The target is a MADF domain-containing protein from Obtectomera, possibly a single domain of it.

Target sequence: MACSKEKEVLFNVLDLYRDMPYLWLKSHKDYSNQPLRTEGFRVLLEIYKTFDEKATVKTIKNKLMNMRTNANARFANELAAVFSRV

Starting minibinder: NNPPKYLLKLKLTITITSEEGETATIKASYELEGVPIDSGLMDKIRETVLFNLFILPFKNPIEIKKIVIELNFSLEDDKGKVVKEVKGLKLVVE

Predicted structure:
């Protein structure tokens, strides 16, 4: 579990991340738009650096990927089952 | 010959509920280009739901007993004509 300071910083990161669907939604028209992706991750990195000054873009990308992987492990099978019934 | 692709307009609402009756809700809207009218449509919708289930419990750390997902979406052709519309599709995970 993230520590208290990291959790607070991650709240701010996630608010912006959600508003940048081109960074996480494969179906987004700009998903392969490298200038937008680069600027988006740069903005997220600047926020995360208030917790971890040594962070790089790779650091924040890996952090978000790991958090999403944990959520996927928790929810993905149940969602797949529920979506299969429609 | 390329199969037709559509603009998906999606509104989702996800509510999580604890055993004690605590609730938290997230609402999001998405517009996705290049969406097929077949099984790939639901895969793309599921991706948006899964992302919001990543965010909602992180911000609202309740002991989840129940998840209610409500989906409202439409598909539009390249002229803006709605060729499919689904309102009030509810999915429940318990």
């Amino acid at each position: 579990m993230a520590c208290s300071k990291e959790k607070e910083v991650l709240f701010n990161v996630l608010d912006l991340y959600r508003d940048m669907p081109y960074l996480w939604l494969k179906s987004h028209k700009d998903y392969s738009n490298q200038p937008l992706r680069t600027e988006g991750f740069r903005v997220l990195l600047e926020i995360y650096k208030t917790f971890d000054e040594k962070a790089t873009v790779k650091t924040i990308k890996n952090k978000l990927m790991n958090m999403r992987t944990n959520a996927n492990a928790r929810f993905a099978n149940e969602l797949a089952a529920v979506f299969s019934r429609v | 010959n390329n199969p037709p692709k559509y603009l998906l307009k999606l509104k989702l609402t996800i509510t999580i509920t604890s055993e004690e009756g605590e609730t938290a809700t997230i609402k999001a809207s998405y517009e996705l280009e290049g969406v097929p009218i077949d099984s790939g449509l639901m895969d793309k919708i599921r991706e948006t739901v899964l992302f919001n289930l990543f965010i909602l419990p992180f911000k609202n750390p309740i002991e989840i007993k129940k998840i209610v997902i409500e989906l409202n979406f439409s598909l539009e052709d390249d002229k803006g004509k709605v060729v499919k519309e689904v309102k009030g599709l509810k999915l429940v995970v318990e």

All structures and outcomes here are computed, so every statement about binding is a prediction from a modelled interface, not a measurement.

## Round 1: L71I

What happens when the binder's strand residue Leu71 becomes its isomer, isoleucine?

Result: Predicted affinity decreases. Both side chains touch the target's Phe83, but elsewhere the binder loses contacts with target Leu10 and Leu25, and its contacts around target Arg18 rearrange. Branching nearer the backbone may shift the fit. The starting sequence remains the working design.

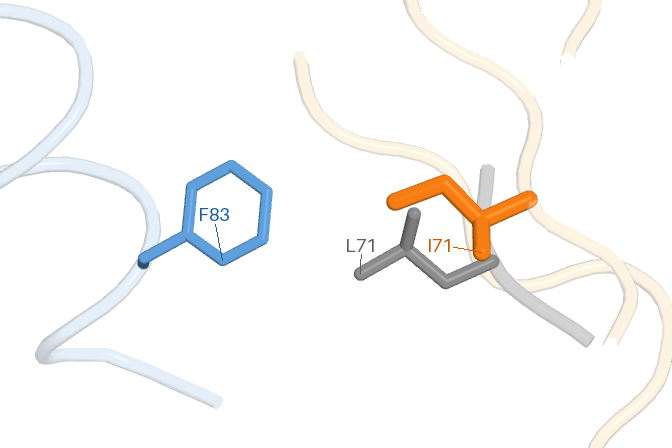
L71I beside target Phe83, with the old side chain gray, the new one orange and target residues blue. Only one of the repeated predictions is pictured each time, with dashes for its possible hydrogen bonds; the text follows the consensus of the predictions, so the two can differ.

## Round 2: I55V

Does it matter if Ile55, on the binder's helix, is shortened to valine?

Result: The variant is a poorer predicted binder. Valine keeps the contact with target Arg18 and adds Leu14, but binder Lys59 loses its salt bridge to target Asp15, and binder Thr48 leaves target Leu25. Those losses may outweigh the new contact.

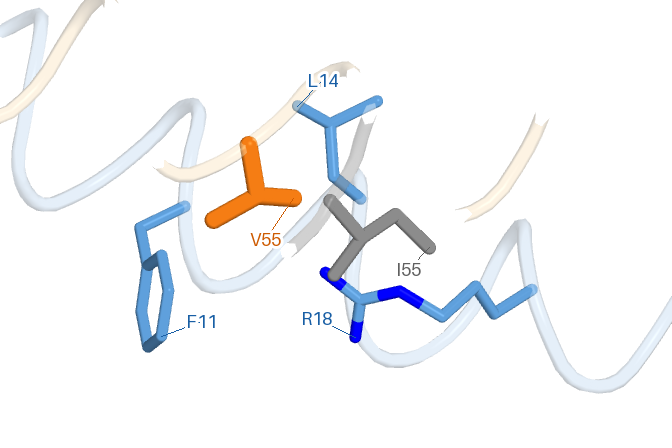
I55V with target Phe11, Leu14 and Arg18.

## Round 3: I26Y, E33Q, L53A, V93I

How does the binder respond to three strand mutations, I26Y, E33Q and V93I, together with L53A in the helix?

Result: There is a large predicted loss, and the binder cannot be placed reliably. Previously, Ile26 touched target Arg18, Glu33 met Lys29, Leu53 lay against Phe75 and Leu79, and Val93 reached Glu78 and Val82. This round cannot separate the mutations' effects.

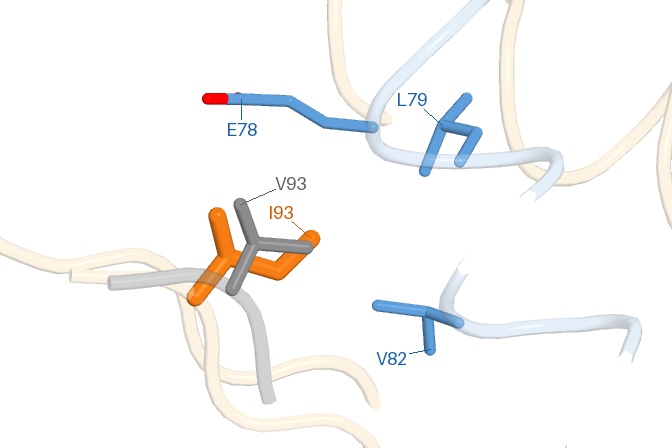
V93I with target Glu78, Leu79 and Val82, the variant laid onto the earlier design's pose.

## Round 4: F51Y

What does adding a hydroxyl to the binder's helix residue Phe51 do?

Result: Predicted affinity decreases sharply. Phenylalanine sits among target Tyr17, Arg18, Trp24 and Arg68, whereas the tyrosine variant has no dependable binding arrangement. The pocket may lack the room or the hydrogen-bond partner that a hydroxyl needs.

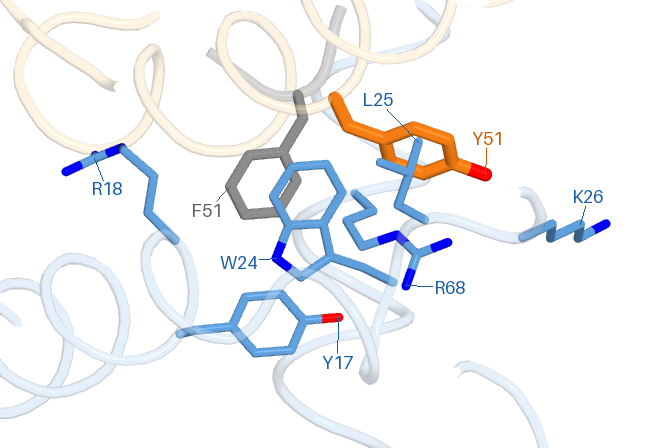
F51Y with target Tyr17, Arg18, Trp24, Leu25, Lys26 and Arg68.

## Round 5: I26Y

What is the effect of I26Y on its own?

Result: The variant is far inferior by the score. The binder's Ile26 rested against target Arg18, but tyrosine makes no consistent target contact, and binder Thr48 loses target Leu25. The ring may be a poor substitute for a compact aliphatic group here. This mutation could account for round 3, though that does not clear the other three.

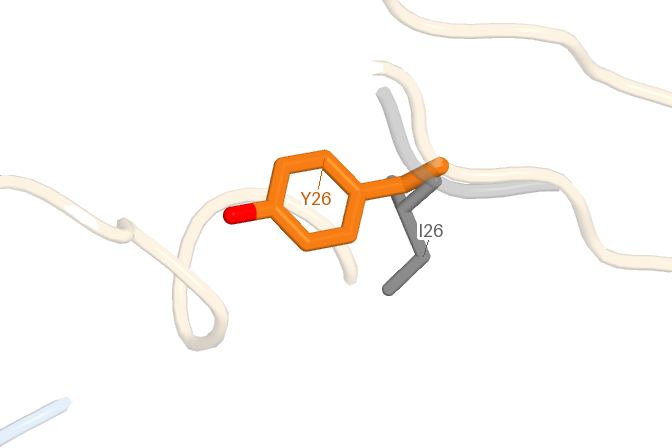
I26Y, with the old binder laid onto the new pose and no target residue close enough to draw.

## Round 6: V49M

How does a longer, flexible methionine fare in place of the binder's helix residue Val49?

Result: It brings a large predicted loss. Valine nestles against target Leu79 and Phe83, while methionine leaves the complex without a trustworthy model. Both are hydrophobic, so the difficulty probably lies in length or shape.

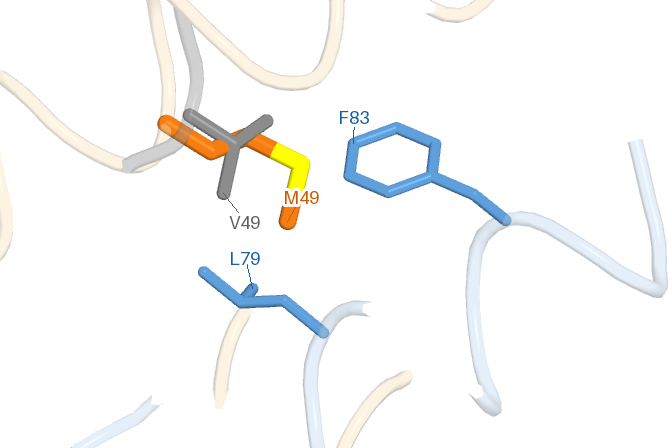
V49M with target Leu79 and Phe83.

## Round 7: T48V

What if Thr48, on the binder's helix, trades its hydroxyl for a methyl group?

Result: Predicted affinity increases. Threonine touched target Leu25, and valine touches both Leu25 and Trp24. A nonpolar side chain of nearly the same shape plausibly suits this hydrophobic patch better. T48V enters the working design.

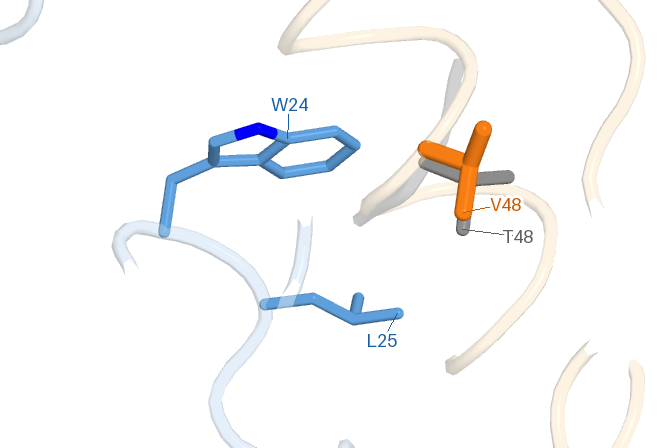
T48V with target Trp24 and Leu25.

## Round 8: F51L

What follows from replacing the ring of binder Phe51 with leucine?

Result: This is a much poorer predicted binder. Leucine keeps target Trp24 and Arg68 and adds Leu25, but gives up Tyr17 and Arg18. Binder Val48 also loses target Trp24, and binder Phe58 loses target Leu14. Despite new contacts elsewhere, the helix seems less well seated in this variant.

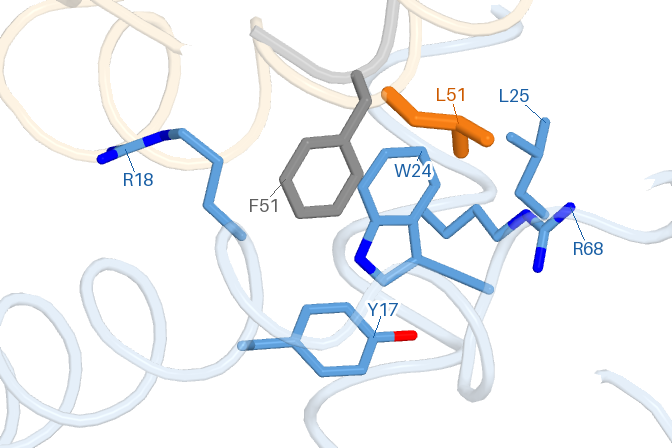
F51L with target Tyr17, Arg18, Trp24, Leu25 and Arg68.

## Round 9: V48L

What happens when the binder's Val48 grows to leucine?

Result: Predicted affinity decreases steeply. Leucine touches the same target residues, Trp24 and Leu25, so the contacts do not explain the drop. Taken with round 7, it suggests that the site prefers a side chain that is small as well as nonpolar.

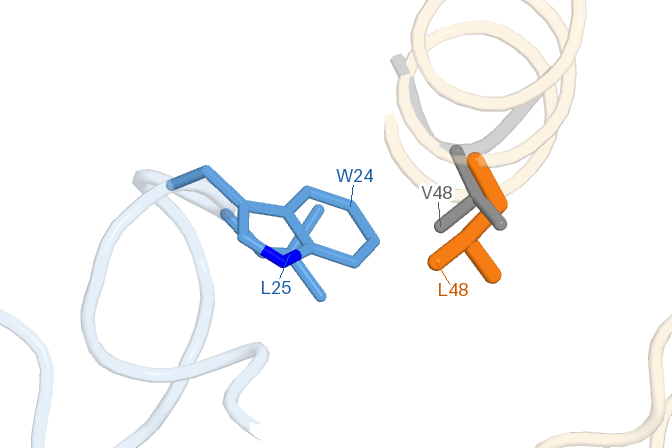
V48L with target Trp24 and Leu25.

## Round 10: K44N, R46Q, I64D, I69T

How do K44N and R46Q in the binder's helix combine with I64D in a loop and I69T in a strand?

Result: The combination is far inferior by the score. Asn44 hydrogen-bonds to target Ser27, which lysine touched. Gln46 keeps target Phe83 but loses Leu79 and Ala80. Asp64 trades target Phe75 for a salt bridge with Arg74, and Thr69 loses a faint contact with target Leu79. The new polar bonds apparently do not repay the lost hydrophobic packing, though no single mutation can be blamed.

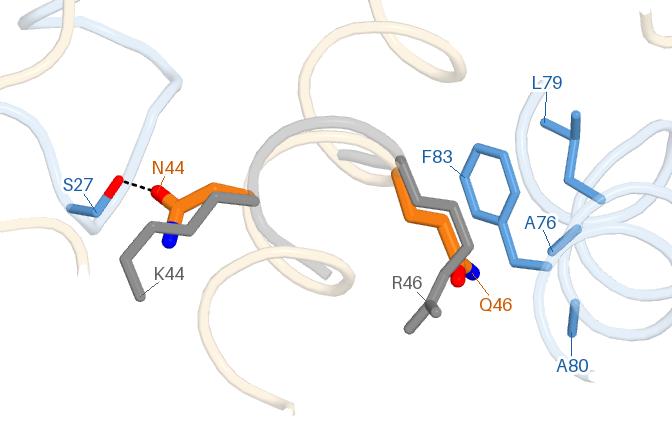
R46Q and K44N with target Ser27, Ala76, Leu79, Ala80 and Phe83.

## Round 11: L50Q

What does a polar glutamine do in place of the binder's helix residue Leu50?

Result: Predicted affinity is about the same. Glutamine keeps target Asn72 and Leu79 but loses Phe75 and Ala76, while binder Ile26 picks up target Arg18. With polar Asn72 alongside, the site may accept either chemistry. The working design keeps leucine.

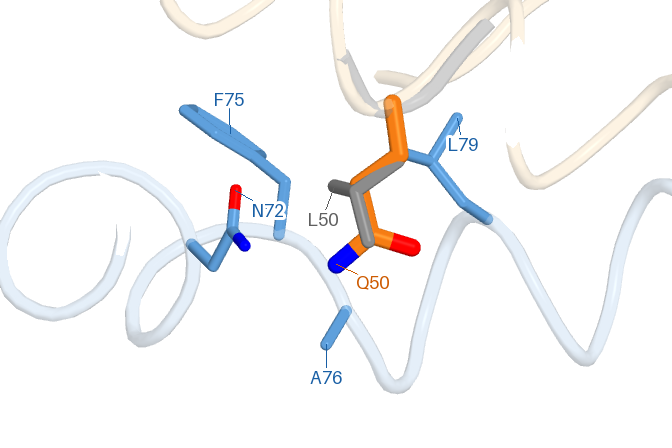
L50Q with target Asn72, Phe75, Ala76 and Leu79.

## Round 12: V92W

What comes of putting a bulky tryptophan at the binder's strand position 92?

Result: There is no clear predicted gain or loss. Valine and tryptophan both only graze target Val82, so the added bulk probably lies outside the interface. Valine stays.

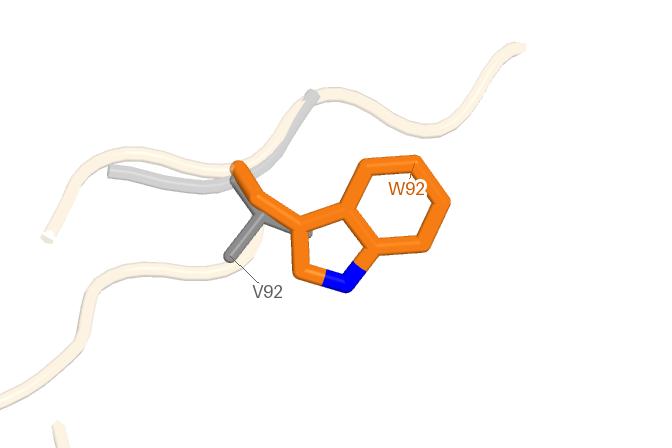
V92W, with no target residue close enough to draw.

## Round 13: Y30V, L32F, F54I, I67M

What happens when the binder's strands take Y30V, L32F and I67M and its helix takes F54I?

Result: The variant suffers a large predicted loss. Val30 lacks tyrosine's contact with target Trp24, and Phe32 keeps target Leu25 but loses Pro21. Ile54 retains target Leu14, Met67, Arg68 and Ala71 but misses Tyr17, while binder Met67 still meets target Phe75. Removing the rings at 30 and 54 may be costly, but neither change is tested alone.

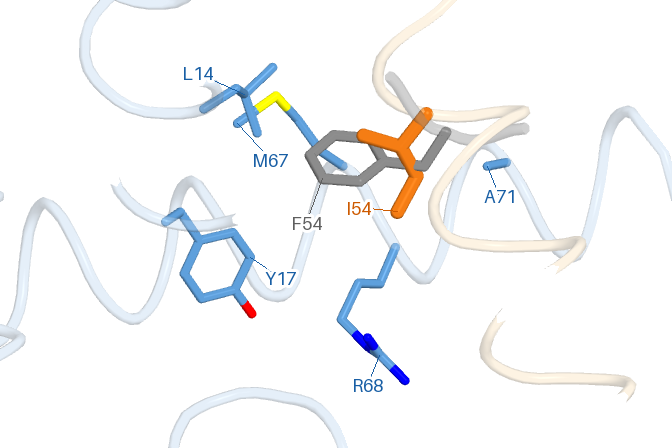
F54I with target Leu14, Tyr17, Met67, Arg68 and Ala71.

## Round 14: K44I

How does isoleucine compare with the binder's Lys44?

Result: The variant is a better predicted binder. Both side chains touch target Ser27, and binder Glu47 loses target Leu25, so the contacts offer no clear reason. Removing a positive charge near a lysine-bearing target loop may help. K44I joins T48V in the working design.

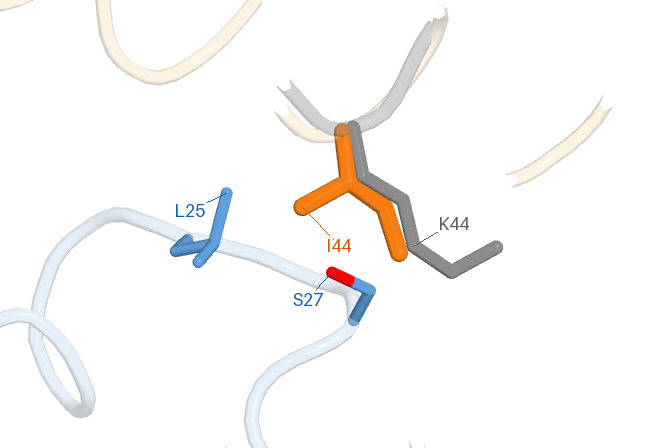
K44I with target Leu25 and Ser27.

## Round 15: I55V

What does I55V do now that the binder carries Ile44 and Val48?

Result: Predicted affinity decreases. As in round 2, valine adds target Leu14 to the Arg18 contact. This time binder Pro57 loses target Phe75, and binder Phe58 loses target Lys7 and Leu10. In both backgrounds, the lone mutation seems to loosen neighbouring contacts.

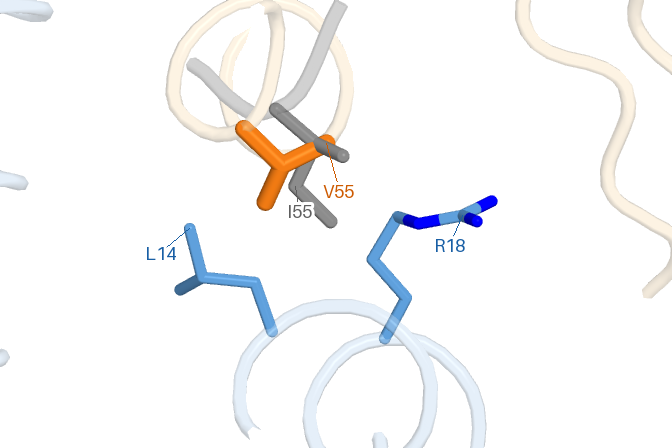
I55V with target Leu14 and Arg18.

## Round 16: T25S, F51L, I55V, P57A

What happens when F51L and I55V come together with P57A in the binder's helix and T25S in a strand?

Result: The combination is superior by the score. Leu51 gives up target Arg68 but holds Trp24 along with Tyr17 and Arg18, which it missed in round 8. Val55 meets target Leu14 and Arg18, Ala57 keeps proline's contact with target Phe75, and position 25 has no consistent target contact before or after. Binder Ile26 and the backbone of binder Lys27 now engage target Arg18, and Ile44 reaches target Leu25.

F51L and I55V each lowered predicted affinity alone, so context matters. Replacing proline, which disrupts helical hydrogen bonding, may let the helix seat these smaller residues differently, but no variant isolates that effect. All four mutations enter the working design.

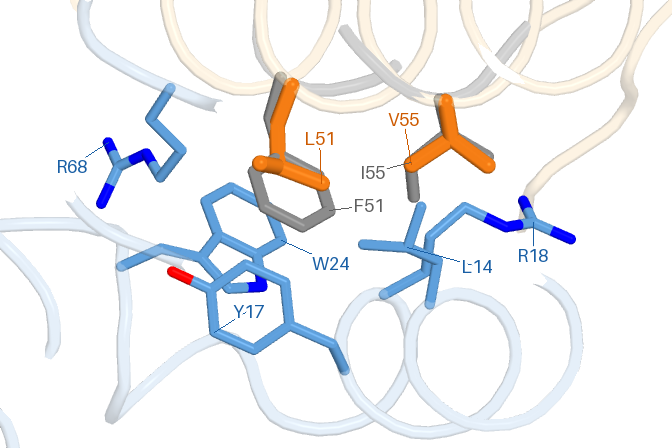
F51L and I55V with target Leu14, Tyr17, Arg18, Trp24 and Arg68.

## Round 17: R46Y

What changes when the binder's Arg46 becomes tyrosine?

Result: Predicted affinity holds roughly level. Tyrosine covers the same target Leu79, Ala80 and Phe83 and adds a hydrogen bond to the backbone of Ala76, while binder Leu53 loses target Leu79. Nonpolar surface, from either arginine's stem or a ring, may matter more here than charge. Arginine stays.

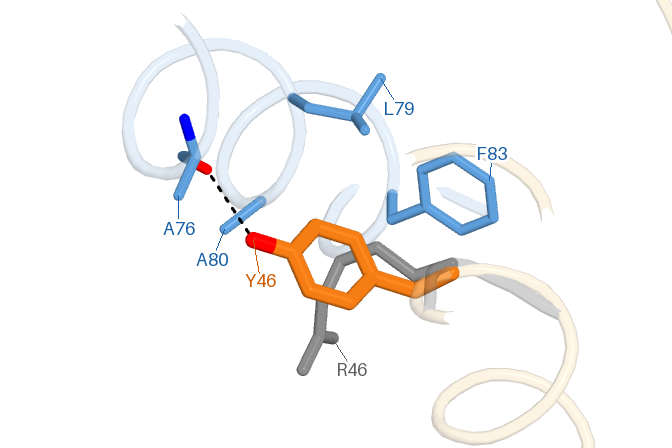
R46Y with target Ala76, Leu79, Ala80 and Phe83.

## What the predictions favor

The best design is the one from round 16, carrying T25S, K44I, T48V, F51L, I55V and P57A. It is a far better predicted binder than the starting sequence, and its interface is modelled with confidence.

Final sequence: NNPPKYLLKLKLTITITSEEGETASIKASYELEGVPIDSGLMDIIREVVLLNLFVLAFKNPIEIKKIVIELNFSLEDDKGKVVKEVKGLKLVVE

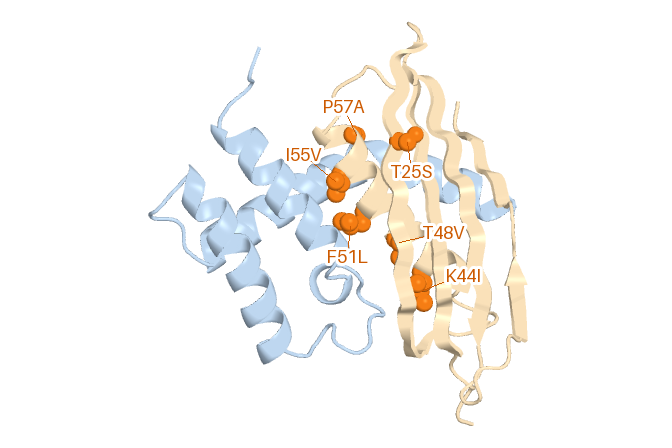
The final complex, with the target pale blue, the binder pale orange and side chains that differ from the start as orange spheres.

The predictions favor a largely hydrophobic binder helix flanked by strands. Binder Val49, Leu53 and the long Arg46 cover the target face formed by Phe75, Leu79 and Phe83, supported by Leu71. Binder Phe54 and Phe58 lay rings against target Leu14 and Met67, beside a salt bridge from binder Lys59 to target Asp15. At the target's Trp24–Ser27 loop, the preference is for a small nonpolar valine at binder position 48 and isoleucine over lysine at 44.

Around target Arg18, the predictions favor binder Ile26 and a hydroxyl-free hydrophobic residue at 51. Leu51 and Val55 are favored only in the combination with Ala57 and Ser25. Otherwise Phe51 and Ile55 fare better.

Binder positions 46, 50 and 92 tolerate tyrosine, glutamine and tryptophan respectively, without clear benefit. The changes to avoid are tyrosine at 26 or 51, longer side chains at 48 or 49, isoleucine at 71, and trading several nonpolar contacts for polar ones at once.